# Antibody mutations against a DUF4357 domain

The target is a DUF4357 domain-containing protein from Eubacteriales.

Target sequence: MDFYMKSAKNNYLARLTYTEGQFVLKKGSTVSQNVSNHFKSYKTVIKRREEAGIKDDELTLKKDIVFNSSSVAGEFVCGSSCNGPSSWKTESGITLKEWMQSL

Starting antibody Fv, with each chain numbered sequentially: VH: EVQLLESGGGLVQPGGSLRLSCAASGIEFDPFSRNYWVRQAPGKGLEWIGSIIPALGGLTYYADSAKGRFTISRDNSKNTLYLQMNSLRAEDTAVYYCARILDDDIIFLDLWGQGTLVTVSS VL: DIQMTQSPSSLSASVGDRVTITCQASESISSNRLAWYQQKPGKAPKLLIYRASTLQSGVPSRFSGSGSGTDFTLTISSLQPEDFATYYCQQRDASPGLRLTFGGGTKVEIK

The predicted pose of the binder on its target:
């Protein structure tokens, strides 16, 4: 099942696939240029971005990244605090929270 | 074998309209793919026209030269992209290529069609 | 928008020559966002080098790319008959749309 986050203002577009309890951030996703230093996990996001080859001028993911949490995946994408279950949406606009409750 | 095939080019009068098609074969439809139109006027260089990401009802991006006159769209069931060109002018005379970022590890145009010629004759 | 200026616009060379083509961006860009394409008459462009210096699969080792910041170079160490073509540099941006800007091209002709 595929979920999306996008922002024209903050210049990101990402696809997240849920499979067997894991969240896979798909290659070709773009992340925000800026990472806020005003949220708890900002150092971890910067480190994970660097390990993934995401740098100031290269914001497009070249390989899939596995996350155990949709919120951590969202923070990686948007560079700020993120409520994954309410932020990630299907193409039709159903939130990840709503979709998970319908299982 | 992955291929892109443009069609719909031809001769059109100034002020006219034309719709170009780009059929993809040998690759499964991916709603997150990046698909491009690039043109080349006779004896001139390459010019990016616009692109589409099919997901979310189609996210389109246009060069300034194309804004307001050209519309990029898709038919997912046919794995086919379109370029609707309106209010055509002589400077729109070119070979129109469709191209794609096929390998997201590369992130450049690694798949191209053969092109279709559009001639706008006054 | 970033402008890409190629130099020279054309050159004449003999088989075996070392050929150097330059591309200048109007502002500093990441090497990751720079590519080179080869185009033969009547054919679509073909990706040659990406991320400034990485050869695309199937591209002969006589091709190389270098540079950073605003200045990028494509070099053919020993020109072959099949290398007579037009070469384009290209920048892409970092936005989700991956917007493109091409250089004006460099035509390499037989002397």

All structures and outcomes here are computed predictions, and binding was never measured.

## The heavy loops and their light-chain neighbors

Q: Heavy Pro31 grazes target Tyr4 and Arg15, and heavy Ile53 rests on target Leu13. What does heavy P31V+I53F do?

A: The pair is predicted to be severely damaging, leaving no reliable binding pose. Valine may loosen the loop, or phenylalanine may crowd Leu13; the trial cannot separate them.

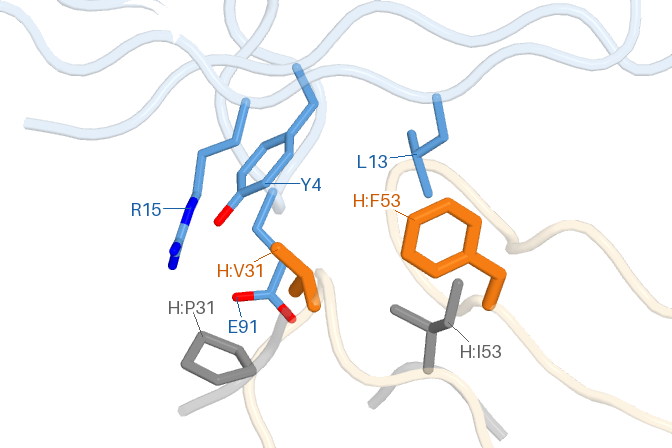
Heavy P31V+I53F near target Tyr4, Leu13, Arg15 and Glu91, with old side chains gray, new ones orange and target residues blue. Here and below, any dashes link polar atoms that lie close in one sampled model; the text goes by what most predictions agree on, which may be fewer bonds.

Q: Heavy Asp104 lies against target Lys27, and light Leu98 brushes target Thr60. How does heavy D104E + light L98N fare?

A: It is predicted to be tolerated, and the parent stays. Glu104 keeps the negative charge but only skims target Lys27 and Gly28, while Asn98 makes no lasting contact. Neither original contact seems essential.

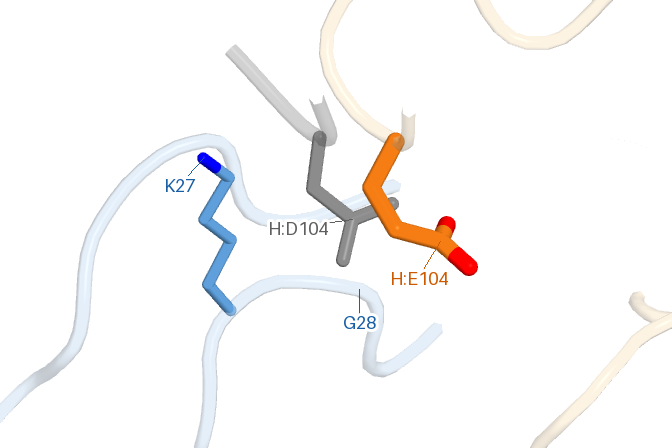
Heavy D104E beside target Lys27 and Gly28.

Q: Heavy Leu56 nestles against target Tyr4, Lys6 and Glu91, its backbone hydrogen-bonding to Glu91. Light Asn32 touches target Glu58. What follows from heavy L56G + light N32S?

A: Predicted affinity falls sharply, and no convincing pose remains. Glycine removes a broad nonpolar contact, a plausible cause, though the shorter serine may contribute.

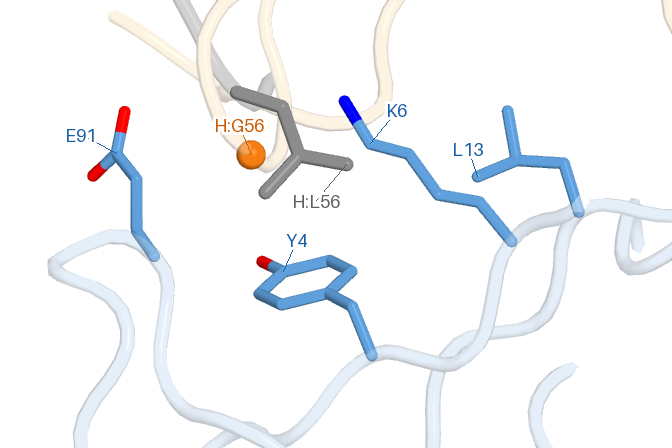
Heavy L56G among target Tyr4, Lys6, Leu13 and Glu91.

Q: What if heavy Asp104, against target Lys27, is changed alone by D104V?

A: The modelled interaction gets weaker. Valine contacts target Lys27 and Gly28 but offers the lysine no opposite charge. Heavy Leu59 also loses target Leu13, and light Pro96 loses target Tyr12, so the cost may not be purely local.

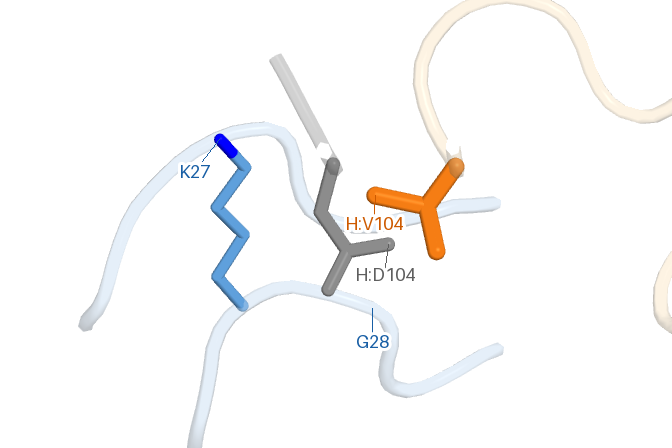
Heavy D104V beside target Lys27 and Gly28.

Q: Heavy Ile53 meets target Leu13, and light Asn32 meets target Glu58. What is the effect of heavy I53L + light N32S?

A: It is predicted to destabilize the complex greatly, with no trustworthy pose. Even conservative swaps can alter fit, but both positions have been changed only in combinations, so blame remains uncertain.

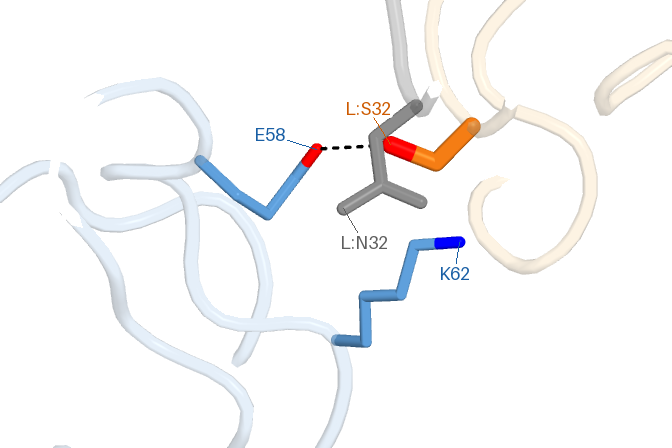
Light N32S near target Glu58 and Lys62.

Q: Heavy Leu56 covers target Tyr4, Lys6 and Glu91, heavy Asp104 touches target Lys27, and light Arg92 forms a salt bridge with target Glu58. What about heavy L56G+D104R + light R92V?

A: The set is computed to be highly unfavorable, and the model cannot place the antibody with confidence. Lost leucine packing, a positive charge beside Lys27 and the removed salt bridge could each contribute.

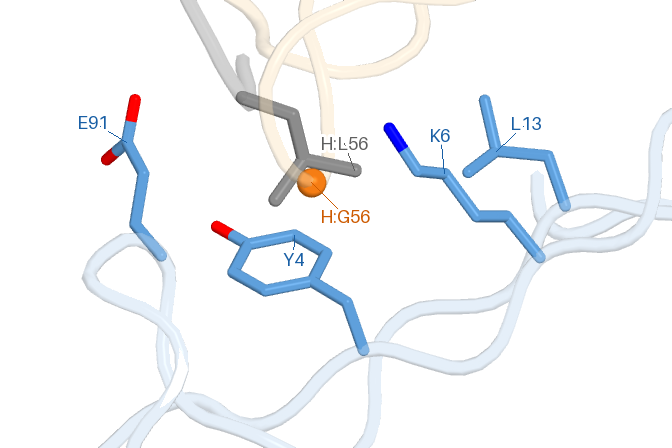
Heavy L56G among target Tyr4, Lys6, Leu13 and Glu91.

## Light CDR3 and heavy CDR2

Q: Light Gly97 has no persistent target contact. What does light G97N change?

A: Predicted affinity rises, and this design becomes the parent. The asparagine amide hydrogen-bonds to target Thr60, which glycine has no side chain to reach. That bond probably explains the gain, which comes despite losing the salt bridge from light Arg92 to target Glu58.

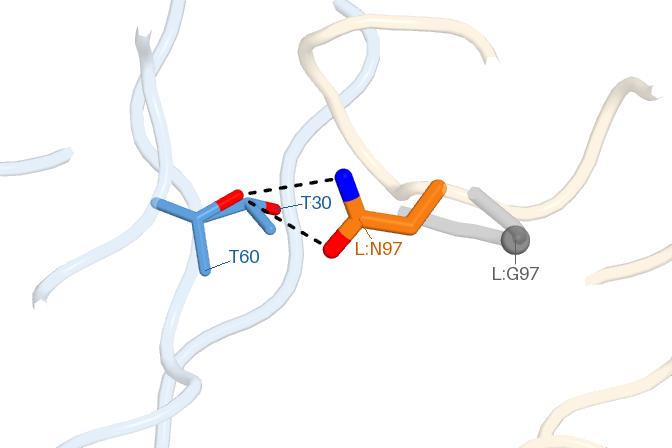
Light G97N near target Thr30 and Thr60.

Q: In this parent, the backbone of heavy Gly58 hydrogen-bonds to target Lys6. How does heavy G58Q compare?

A: The modelled interaction is essentially unchanged, so the parent is kept. Glutamine makes the same backbone bond, and its side chain apparently adds nothing.

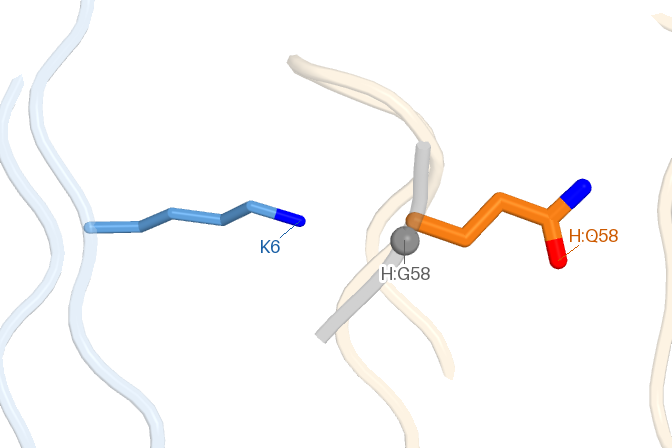
Heavy G58Q beside target Lys6.

Q: Light Arg33 lightly touches target Asp57, and light Asn97 bonds to target Thr60. What happens with light R33G+N97G?

A: The modelled interaction gets weaker. Neither glycine keeps a steady contact. Undoing G97N could account for this, leaving the role of Arg33 unresolved.

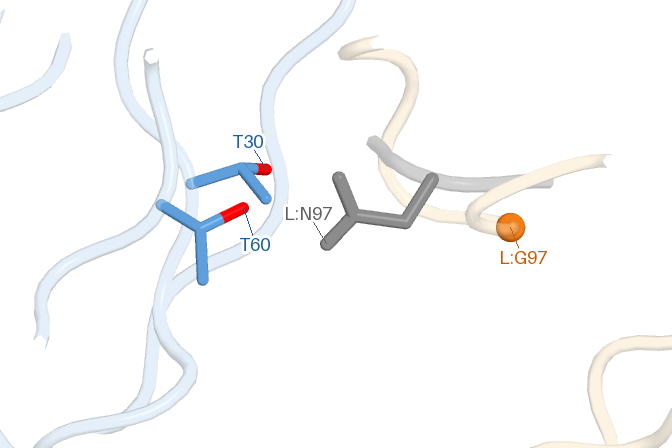
Light N97G near target Thr30 and Thr60.

Q: Light Ser95 hydrogen-bonds to target Thr30 and the backbones of target Asn11 and Val31, and sits against Thr30 and Leu59. What does light S95Y do?

A: Predicted affinity falls steeply. Tyrosine retains only packing on Thr30, while heavy Tyr61 loses its bond to target Asn11 and light Ala94 leaves target Leu59. The ring is probably too bulky for this site.

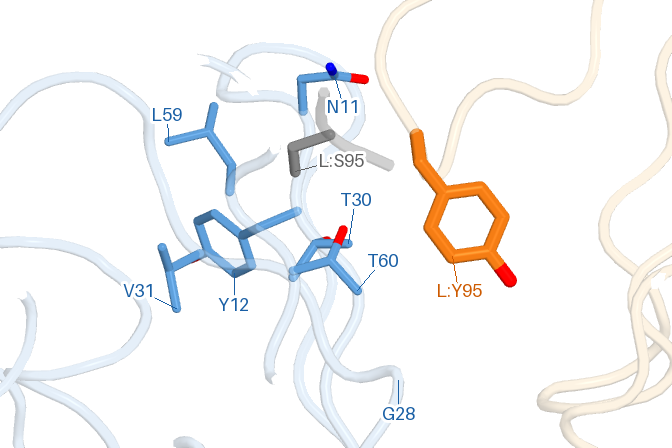
Light S95Y among target Asn11, Tyr12, Gly28, Thr30, Val31, Leu59 and Thr60.

## Heavy CDR1 and the CDR3 loops

Q: Heavy Phe29 just reaches target Glu91, and heavy Asp104 now only grazes target Lys27. How does heavy F29Y+D104V fare?

A: The pair is predicted to be advantageous, and both mutations join the parent. Tyr29 lies against Glu91 and hydrogen-bonds to it, while Val104 leans on Lys27. Since D104V alone was unfavorable in an earlier parent, the tyrosine hydroxyl is the likelier source of the gain, though it is not tested alone.

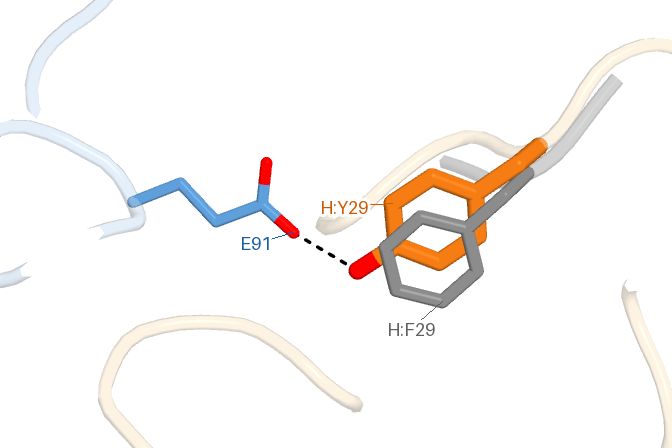
Heavy F29Y beside target Glu91.

Q: Heavy Phe32 spans target Tyr4, Leu13, Ala14, Arg15, Gly28 and Ser29. Heavy Ile107 touches target Thr60, and light Ser95 bonds to target Asn11, Thr30 and Val31. What comes of heavy F32I+I107L + light S95G?

A: The modelled interaction gets much stronger, making this the new parent. Ile32 keeps Tyr4, Leu13, Arg15 and Gly28, Leu107 reaches target Lys62 as well as Thr60, and Gly95 makes only glancing contact. Heavy Arg34 gains hydrogen bonds to Thr30 and Thr60. Smaller residues may let the surfaces settle closer, outweighing the serine's lost bonds, but no single mutation can be credited.

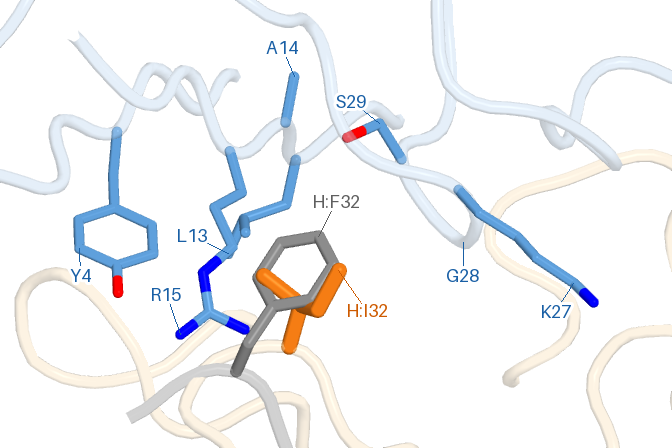
Heavy F32I among target Tyr4, Leu13, Ala14, Arg15, Lys27, Gly28 and Ser29.

Q: Heavy Arg34 bonds to target Thr30, Thr60 and the Gly28 backbone. Heavy Leu56 lies on target Tyr4, Met5 and Lys6, and light Gly95 skims target Asn11, Thr30, Leu59 and Thr60. What does heavy R34H+L56E + light G95F do?

A: It is predicted to destabilize the complex severely, and no credible pose emerges. Histidine lacks arginine's reach, glutamate puts charge into a packing site, and phenylalanine brings bulk where tyrosine fared badly. Any of these might be responsible.

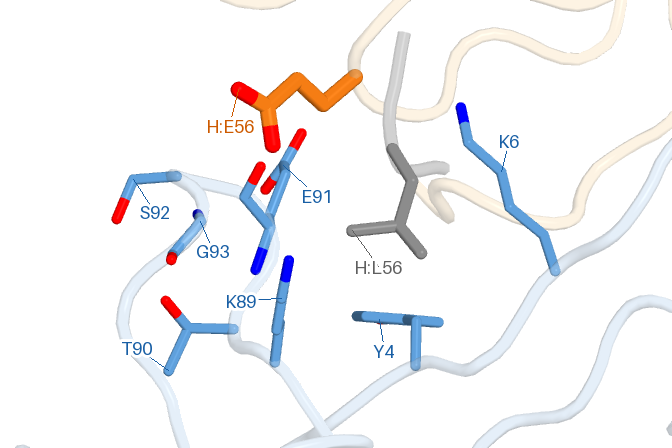
Heavy L56E near target Tyr4, Lys6, Lys89, Thr90, Glu91, Ser92 and Gly93.

Q: Light Pro96 rests on target Asn11 and Thr30. What is the effect of light P96K?

A: It is computed to be strongly unfavorable. Lysine keeps those contacts, adds target Tyr12 and hydrogen-bonds to Asn11. However, heavy Arg34 loses target Thr30, heavy Leu59 loses target Leu13 and heavy Leu107 loses target Lys62. Proline's rigidity may hold the loop in a shape that supports these neighbors.

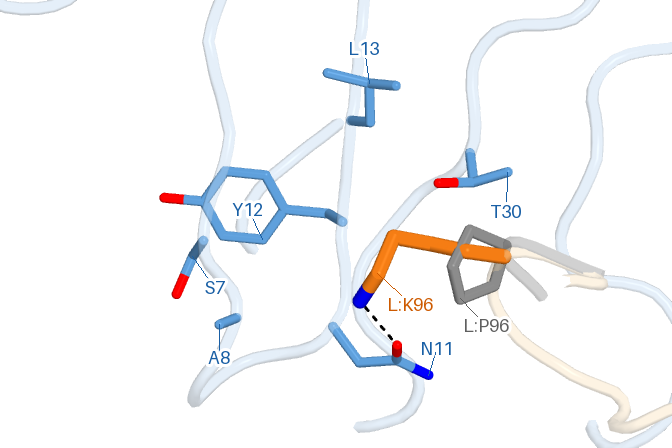
Light P96K among target Ser7, Ala8, Asn11, Tyr12, Leu13 and Thr30.

Q: Heavy Pro31 now contacts target Tyr4 and Glu91, and the heavy Gly58 backbone bonds to target Lys6. How does heavy P31A+G58A compare?

A: Predicted affinity falls. Ala31 keeps Tyr4 but loses Glu91, while Ala58 preserves the backbone bond. Because glutamine was tolerated at heavy 58, losing the proline is the likelier cause.

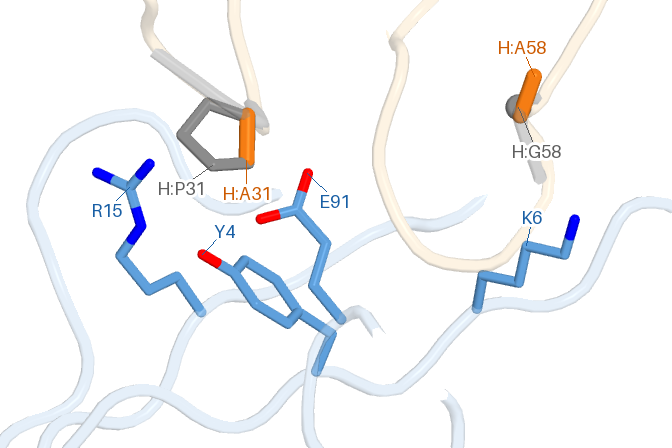
Heavy P31A+G58A near target Tyr4, Lys6, Arg15 and Glu91.

## What the target wants

The best design carries heavy F29Y+F32I+D104V+I107L and light S95G+G97N. It has a confidently modelled interface and far higher predicted affinity than the start.

Final sequence: VH: EVQLLESGGGLVQPGGSLRLSCAASGIEYDPISRNYWVRQAPGKGLEWIGSIIPALGGLTYYADSAKGRFTISRDNSKNTLYLQMNSLRAEDTAVYYCARILDVDILFLDLWGQGTLVTVSS VL: DIQMTQSPSSLSASVGDRVTITCQASESISSNRLAWYQQKPGKAPKLLIYRASTLQSGVPSRFSGSGSGTDFTLTISSLQPEDFATYYCQQRDAGPNLRLTFGGGTKVEIK

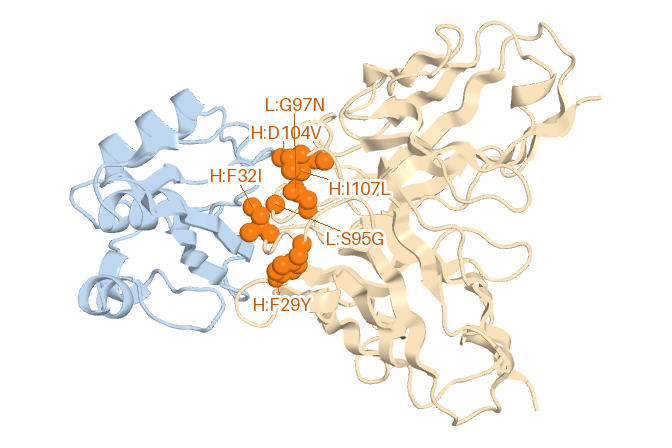
The final complex, with the target pale blue, the antibody pale orange and side chains that differ from the start as orange spheres.

The predictions favor nonpolar cover over target Tyr4 and Leu13, supplied by heavy Pro31, Ile32, Ile53, Ala55, Leu56 and Leu59. They also favor hydrogen-bonding side chains at target Thr30 and Thr60, from heavy Arg34 and light Asn97, and at target Glu91, from heavy Tyr29. Of these, only the asparagine's benefit is isolated.

The final model also pairs heavy Asp30 with target Arg15, heavy Asp105 with target Lys27 and light Arg92 with target Glu58. Heavy Val104 and Leu107 add packing, and heavy 58 contributes through its backbone.

Light CDR3 appears to need a small residue at 95 and proline at 96. The predictions argue against an aromatic ring at light 95 or lysine at light 96 and, less directly because the mutations came in groups, against replacing heavy Pro31, Arg34, Ile53, Leu56 or light Asn32.